Design review of a minibinder against a Rhizobium DUF982 protein

A glutamine sits at the centre of the site examined here, a polar side chain on a helix that also carries an exposed isoleucine and leucine. It belongs to the target, a DUF982 domain-containing protein from Rhizobium, of which the sequence below may be a single domain.

Target sequence: MSIDLDTGERLVLRSPQDALYALVSDWPVNGGVHQQRAIEFCRAWLAGRMPAETVRQAFILAALEAGVAITDDENGSGGSVSNPPV

The binder was a 70-residue minibinder with two helices.

Starting design: SKRRALRIIERMLRIFERTIADFARGTRALARALGDGDPEVIALQRNLRGMRELRRDFARVVRRYRRAAA

Here is the predicted structure of the unmutated complex.
Amino acid sequence: MSIDLDTGERLVLRSPQDALYALVSDWPVNGGVHQQRAIEFCRAWLAGRMPAETVRQAFILAALEAGVAITDDENGSGGSVSNPPV
Amino acid sequence: SKRRALRIIERMLRIFERTIADFARGTRALARALGDGDPEVIALQRNLRGMRELRRDFARVVRRYRRAAA
């Protein structure tokens, strides 16, 4: 799973550790509710108490909150998900 | 392409519902084996509650996208 930041940066998310790093460093939204939940879920995964798929979905919601575009790169032709402008 | 994006996030919601159901089954099995008072079981039950709340919030966002696409 890859994420395109509004700054033009692209992140490749291979694991919940990558998601946690993105959420705590240079995240476009400061203190968003969905950002904070995604961080908590990443930490629960590190403790062995959260499925990686759930962390991915928490991260997707946080990205939608922040206006970050999400692409599914595993198939190379997958669709993309982006928030419409407000 | 807004309808395509909507179909993608709706599919993700269905996958998420399945993930929650599987997690709930595993958590119930551990509760039966270890007891509801076990610290690991309590932590898993708390996380399951959080997963269900996330699903509810995700579904609300899907509704907003559906309205914007209409």

All structures and outcomes described here were computed, by predicting each complex and assessing its interface, and none was measured. Each variant was made from the best design so far and compared with it. Mutations always refer to the binder.

1. F16W, in the first helix, left predicted affinity about where it was. The mutation exchanged one aromatic side chain for a larger one that can also donate a hydrogen bond. Neither the starting design nor the variant could be placed reliably on the target, so there were no trustworthy contacts to compare. The starting design was kept.

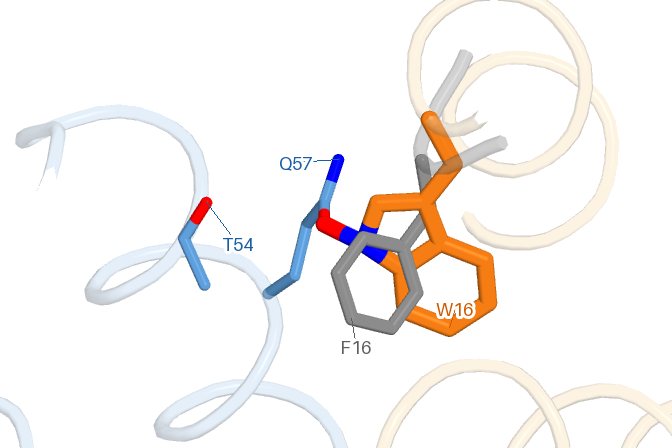
Binder mutation F16W is shown with target T54 and Q57, with the old side chain in gray, the new one in orange and the target residues in blue. These views use one predicted model apiece and draw its polar contacts as dashes; the discussion ignores those that don't recur across predictions.

2. Y65D, near the end of the second helix, made no appreciable difference to the calculation. Replacing a large aromatic residue with a short acidic one is a substantial chemical change, but the binder's position was uncertain both before and after it. The result therefore said little about what this position preferred, and the mutation was set aside.

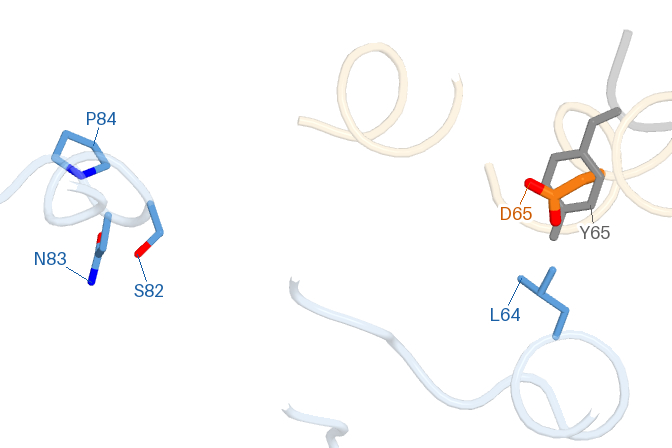
Binder mutation Y65D is shown with target L64, S82, N83 and P84.

3. M12L+L54E was expected to hurt binding. It put a branched hydrophobic residue in place of a flexible one in the first helix, and a charge in place of a leucine in the second. With no dependable model of either complex, contacts could not explain the decline, and neither mutation could be blamed separately. Both were dropped.

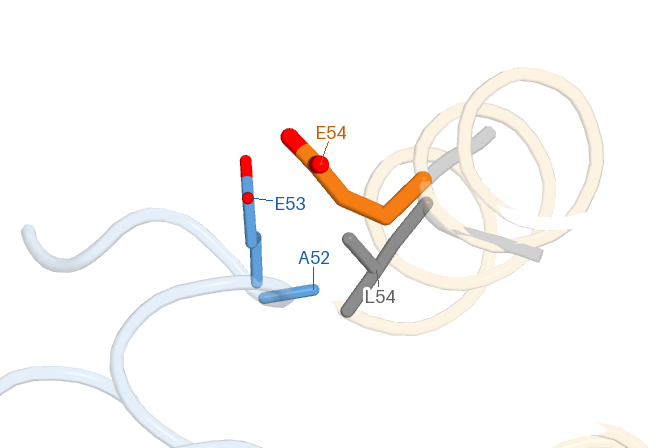
Binder mutation L54E is shown with target A52 and E53, with the previous binder superimposed on the variant's pose.

4. With L54F, predicted affinity fell. This mutation kept the second-helix position hydrophobic while making it larger and aromatic. The binder still had no well-defined placement, so the loss could not be traced to a particular target residue. The starting design remained the best design so far.

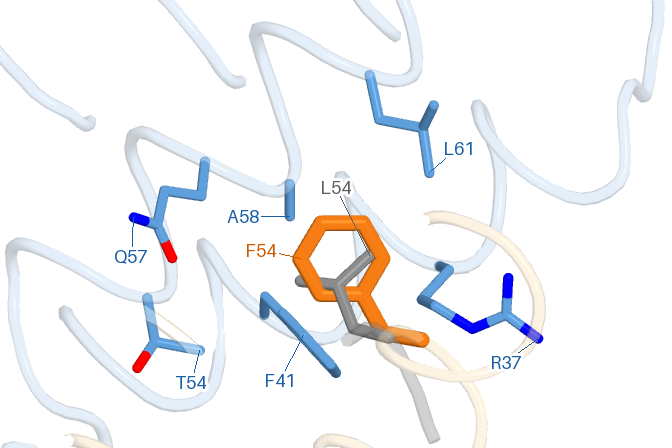
Binder mutation L54F is shown with target R37, F41, T54, Q57, A58 and L61.

5. L54I was disfavored by the calculation. Isoleucine has the same size as leucine but branches closer to the backbone, which changes its shape and makes it somewhat less comfortable in a helix. Either property might have mattered, although the complex was again too uncertain to tell. Leucine stayed at position 54.

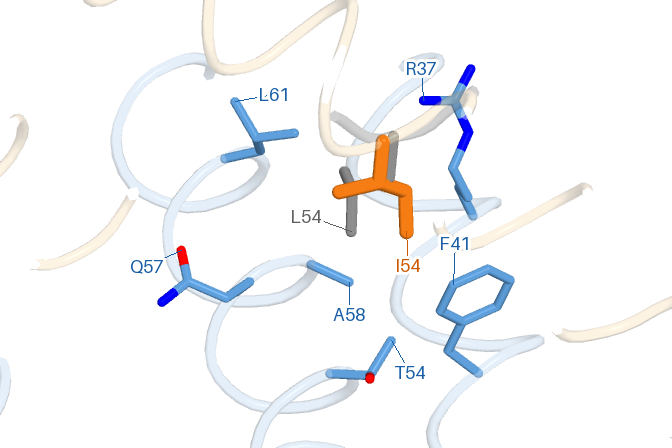
Binder mutation L54I is shown with target R37, F41, T54, Q57, A58 and L61.

6. I8F+I9L, at adjacent positions in the first helix, raised predicted affinity sharply. Where the starting design had no reliable placement, this variant adopted a defined one. Binder F8 lay against target I60, D72 and V81, and binder L9 also rested on target V81. A plausible reading was that the broad phenylalanine ring spanned the gap between the target's helix and the loop beyond it, anchoring this end of the binder. The mutations arrived together, however, so this comparison alone could not divide the credit. Both were carried forward in the new best design so far.

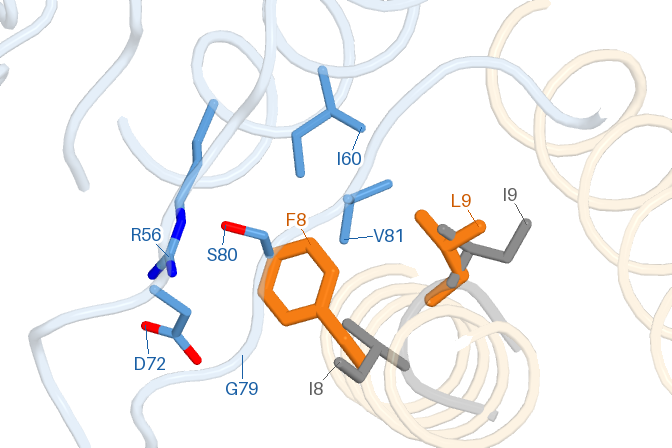
Binder mutations I8F+I9L are shown with target R56, I60, D72, G79, S80 and V81.

7. F8L was strongly disfavored by the calculation. The phenylalanine had pressed against target I60, D72 and V81, whereas the leucine lost I60 and only grazed D72, G79 and V81. Farther along the first helix, binder T19 also lost its contact with target E53. Because binder L9 was unchanged, this variant isolated position 8 and showed that the phenylalanine mattered greatly to the prediction. Hydrophobic character alone seemed insufficient there, probably because an aliphatic side chain lacks the reach and flat face of the ring. F8 was retained.

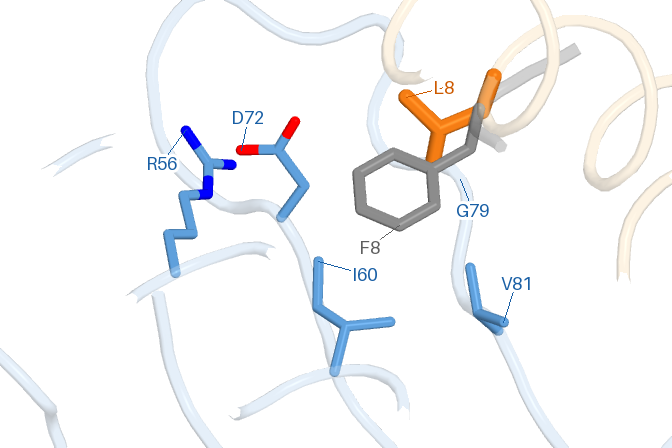
Binder mutation F8L is shown with target R56, I60, D72, G79 and V81.

8. V61F, in the second helix, lowered predicted affinity. The valine had touched target L61, and the phenylalanine kept that contact while extending to target L64. Elsewhere, binder T19 came away from target E53, binder F58 came away from target L61, and binder Y65 lost its hydrogen bond to the backbone of target S82. The larger side chain may have wedged the surfaces apart, so that a local gain cost more across the rest of the interface. The valine was kept.

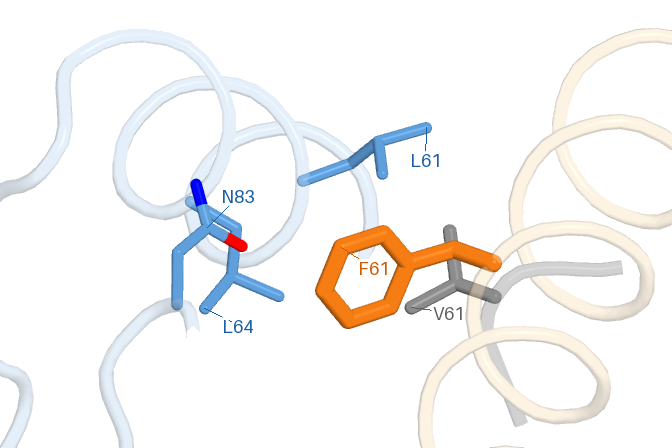
Binder mutation V61F is shown with target L61, L64 and N83.

9. Y65I was expected to hurt. The tyrosine had reached the target's C-terminal tail, hydrogen bonding to the backbone of S82 and lying against P84, while the isoleucine made no persistent contact with the target. Contacts between binder L44 and target R49, and between binder F58 and target L61, also disappeared. Isoleucine is shorter and has no hydroxyl, which probably accounted for the lost hold on the tail. Y65D had been neutral in variant 2, but that binder had no settled interface to disturb. The tyrosine stayed.

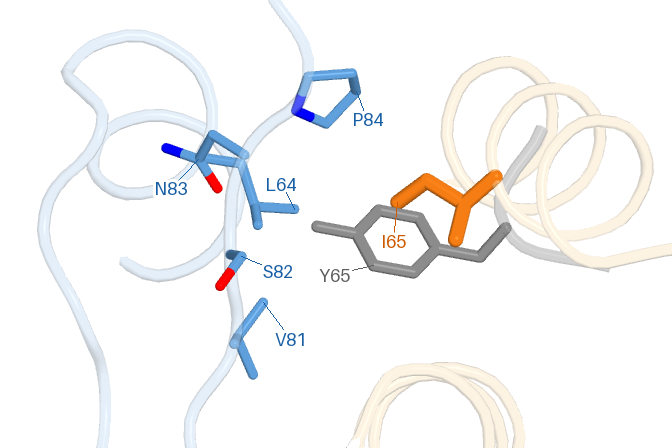
Binder mutation Y65I is shown with target L64, V81, S82, N83 and P84.

10. R11M+E53R, with one mutation in each helix, was disfavored by the calculation. Binder R11 had formed a salt bridge with target D72, and the uncharged methionine found no lasting partner. Binder position 53 only brushed target R37 whether it held glutamate or arginine, although the mutation did bring like charges near each other. A new contact between binder M12 and target Q57 did not compensate. The broken salt bridge was the most visible explanation, but neither mutation was tested alone. Neither was carried forward.

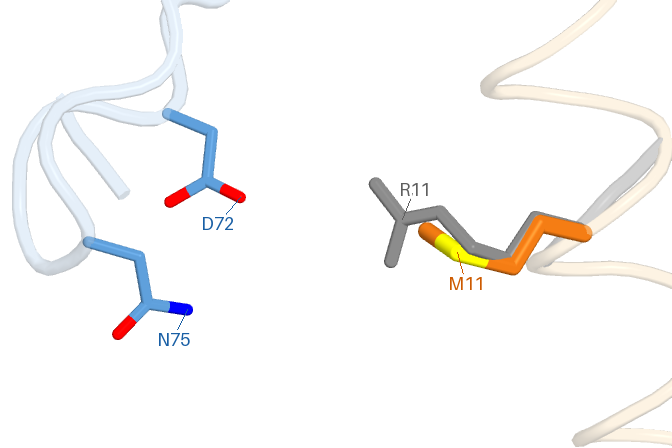
Binder mutation R11M is shown with target D72 and N75.

11. G50A, in the second helix, left predicted affinity essentially unchanged. The glycine had scarcely reached target F41, and the alanine's methyl group settled against that ring. Alanine also generally suits a helix better than glycine does, yet neither feature produced a clear benefit. The position appeared to have room for a methyl group without needing one, and the glycine was kept.

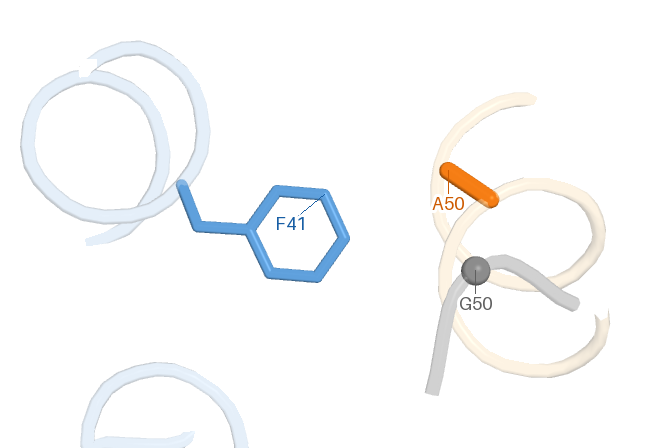
Binder mutation G50A is shown with target F41.

12. With F16Y, predicted affinity fell. Both aromatic side chains lay against target T54 and Q57, so the contacts did not explain the difference. One possibility was that the added hydroxyl was partly shielded from water without gaining a hydrogen bond in return. The best design so far remained that of variant 6.

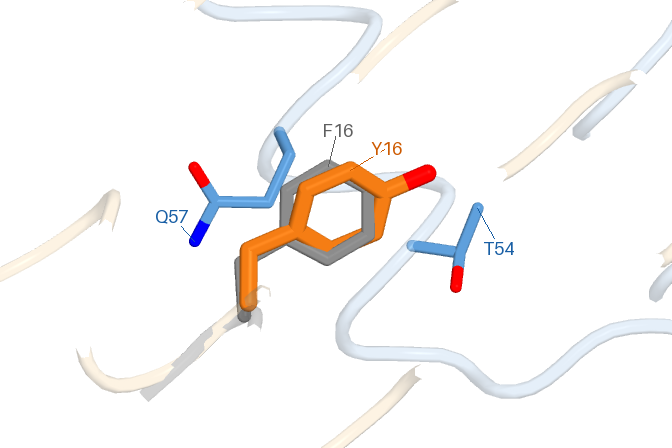
Binder mutation F16Y is shown with target T54 and Q57.

13. M12E, in the first helix, was expected to help. The methionine had rested on target I60 while its backbone hydrogen bonded to target Q57. The glutamate preserved both interactions, lay against target R56 and formed a salt bridge with it, and added a side-chain hydrogen bond to Q57. Binder T19 lost its contact with target E53, but the balance was still favorable. Glutamate probably suited this mixed surface because its methylene groups could cover the isoleucine while its carboxylate met the polar residues alongside. M12E joined I8F+I9L in the best design so far.

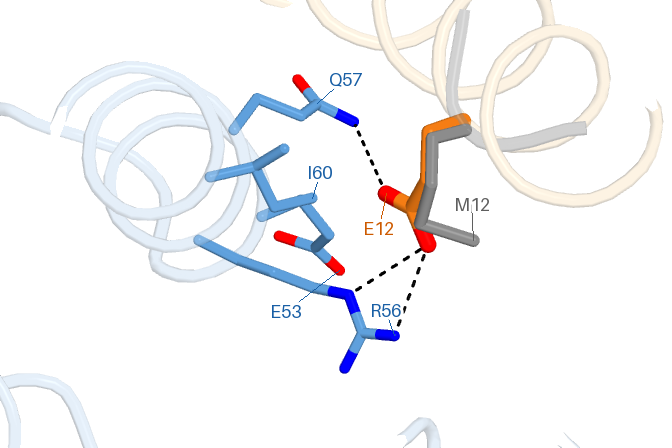
Binder mutation M12E is shown with target E53, R56, Q57 and I60.

14. L54F, now made in a binder with a defined placement, lowered predicted affinity. The leucine sat among target R37, F41, Q57, A58 and L61, where two target helices meet, and the phenylalanine touched the same residues. Binder L9 gained a contact with target L64, but binder D57 separated from target H34 and binder F58 from target I60. The ring seemed to displace its neighbours without finding new partners of its own. Together with variants 4 and 5, this suggested a pocket matched to leucine in both size and shape. The mutation was not kept.

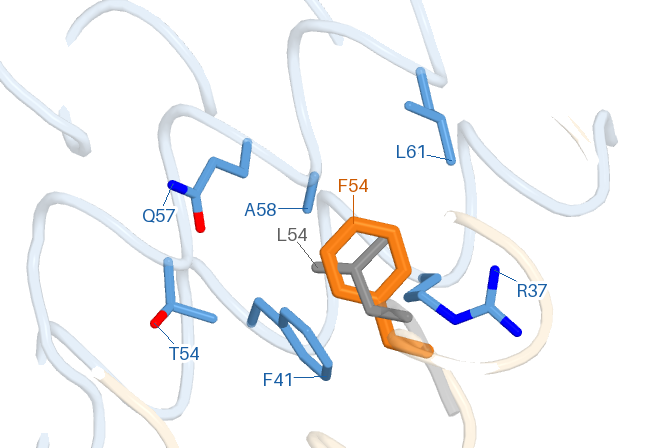
Binder mutation L54F is shown with target R37, F41, T54, Q57, A58 and L61.

15. D57Q+F58L, in the second helix, caused a large fall in predicted affinity. The glutamine still touched target H34, as the aspartate had, but lacked the charge to maintain the salt bridge with target R37. Binder F58 had covered target Q57, I60 and L61, whereas the leucine made only glancing contact with Q57 and L61. The backbone hydrogen bond from binder E12 to target Q57 was lost as well. Charge pairing and hydrophobic packing thus suffered together, and their shares of the loss could not be separated. Both original residues were retained.

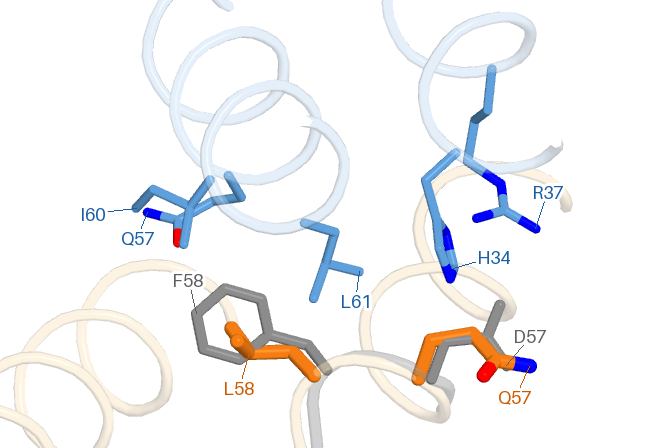
Binder mutations D57Q+F58L are shown with target H34, R37, Q57, I60 and L61.

16. F16L was favored by the calculation. The phenylalanine had touched target T54 and Q57, while the leucine touched only Q57, so the contacts offered no direct explanation for the gain. A smaller side chain may have let the first helix sit more comfortably over the glutamine. That would fit the decline with tyrosine and the absence of any gain with tryptophan, although the latter was tried before the binder had a reliable placement. F16L was carried forward.

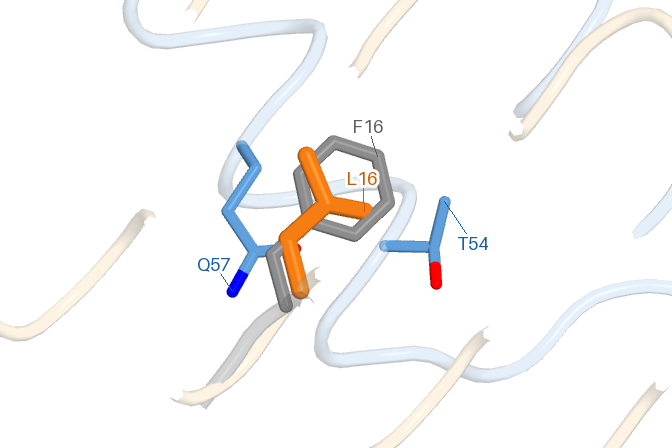
Binder mutation F16L is shown with target T54 and Q57.

The best design overall was variant 16, which carried I8F+I9L+M12E+F16L. Its predicted affinity was far higher than that of the starting design, and its interface was modelled with confidence.

Final design: SKRRALRFLERELRILERTIADFARGTRALARALGDGDPEVIALQRNLRGMRELRRDFARVVRRYRRAAA

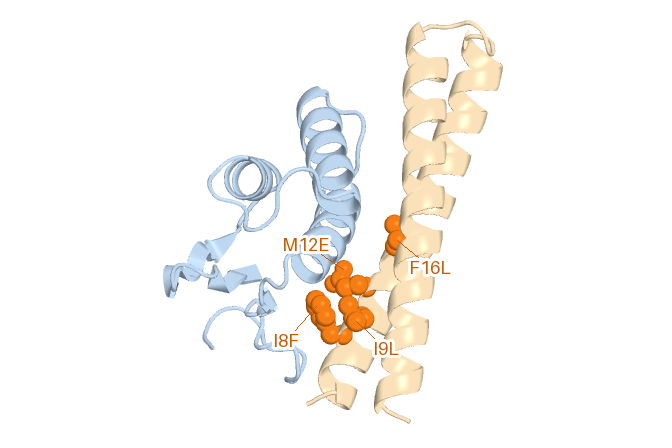
The whole final complex is shown with the target in pale blue, the binder in pale orange and the side chains that differ from the starting design as orange spheres.

The predictions favored a binder that surrounded target Q57, I60 and L61 with closely fitted hydrophobic side chains. On the binder, this meant phenylalanine at position 8, leucine at 16 and 54, and a compact valine at 61. Phenylalanine at 58 also appeared important, although it was changed only together with its neighbour. The separate value of binder L9 was never established, and position 50 accepted either glycine or alanine.

Around that core, the predictions favored complementary charges, with binder E12 pairing with target R56 and hydrogen bonding to target Q57. Binder R11 paired with target D72 and binder D57 with target R37, though the evidence for their value came from double mutations. Tyrosine was preferred to isoleucine at binder position 65, even though its hold on the target's tail was not among the final contacts. Binder T19, F23, E40, A43, L44, N47 and M51 covered the target loop from R49 to P51, but were never varied.

The changes to avoid, according to the calculation, were aromatic bulk at binder positions 16, 54 and 61, isoleucine at 54, and a smaller aliphatic residue in place of the ring at 8. Shrinking binder F58 or removing the charge from binder R11 or D57 also looked risky. A larger side chain that gained a contact could still lower predicted affinity when other parts of the interface came loose.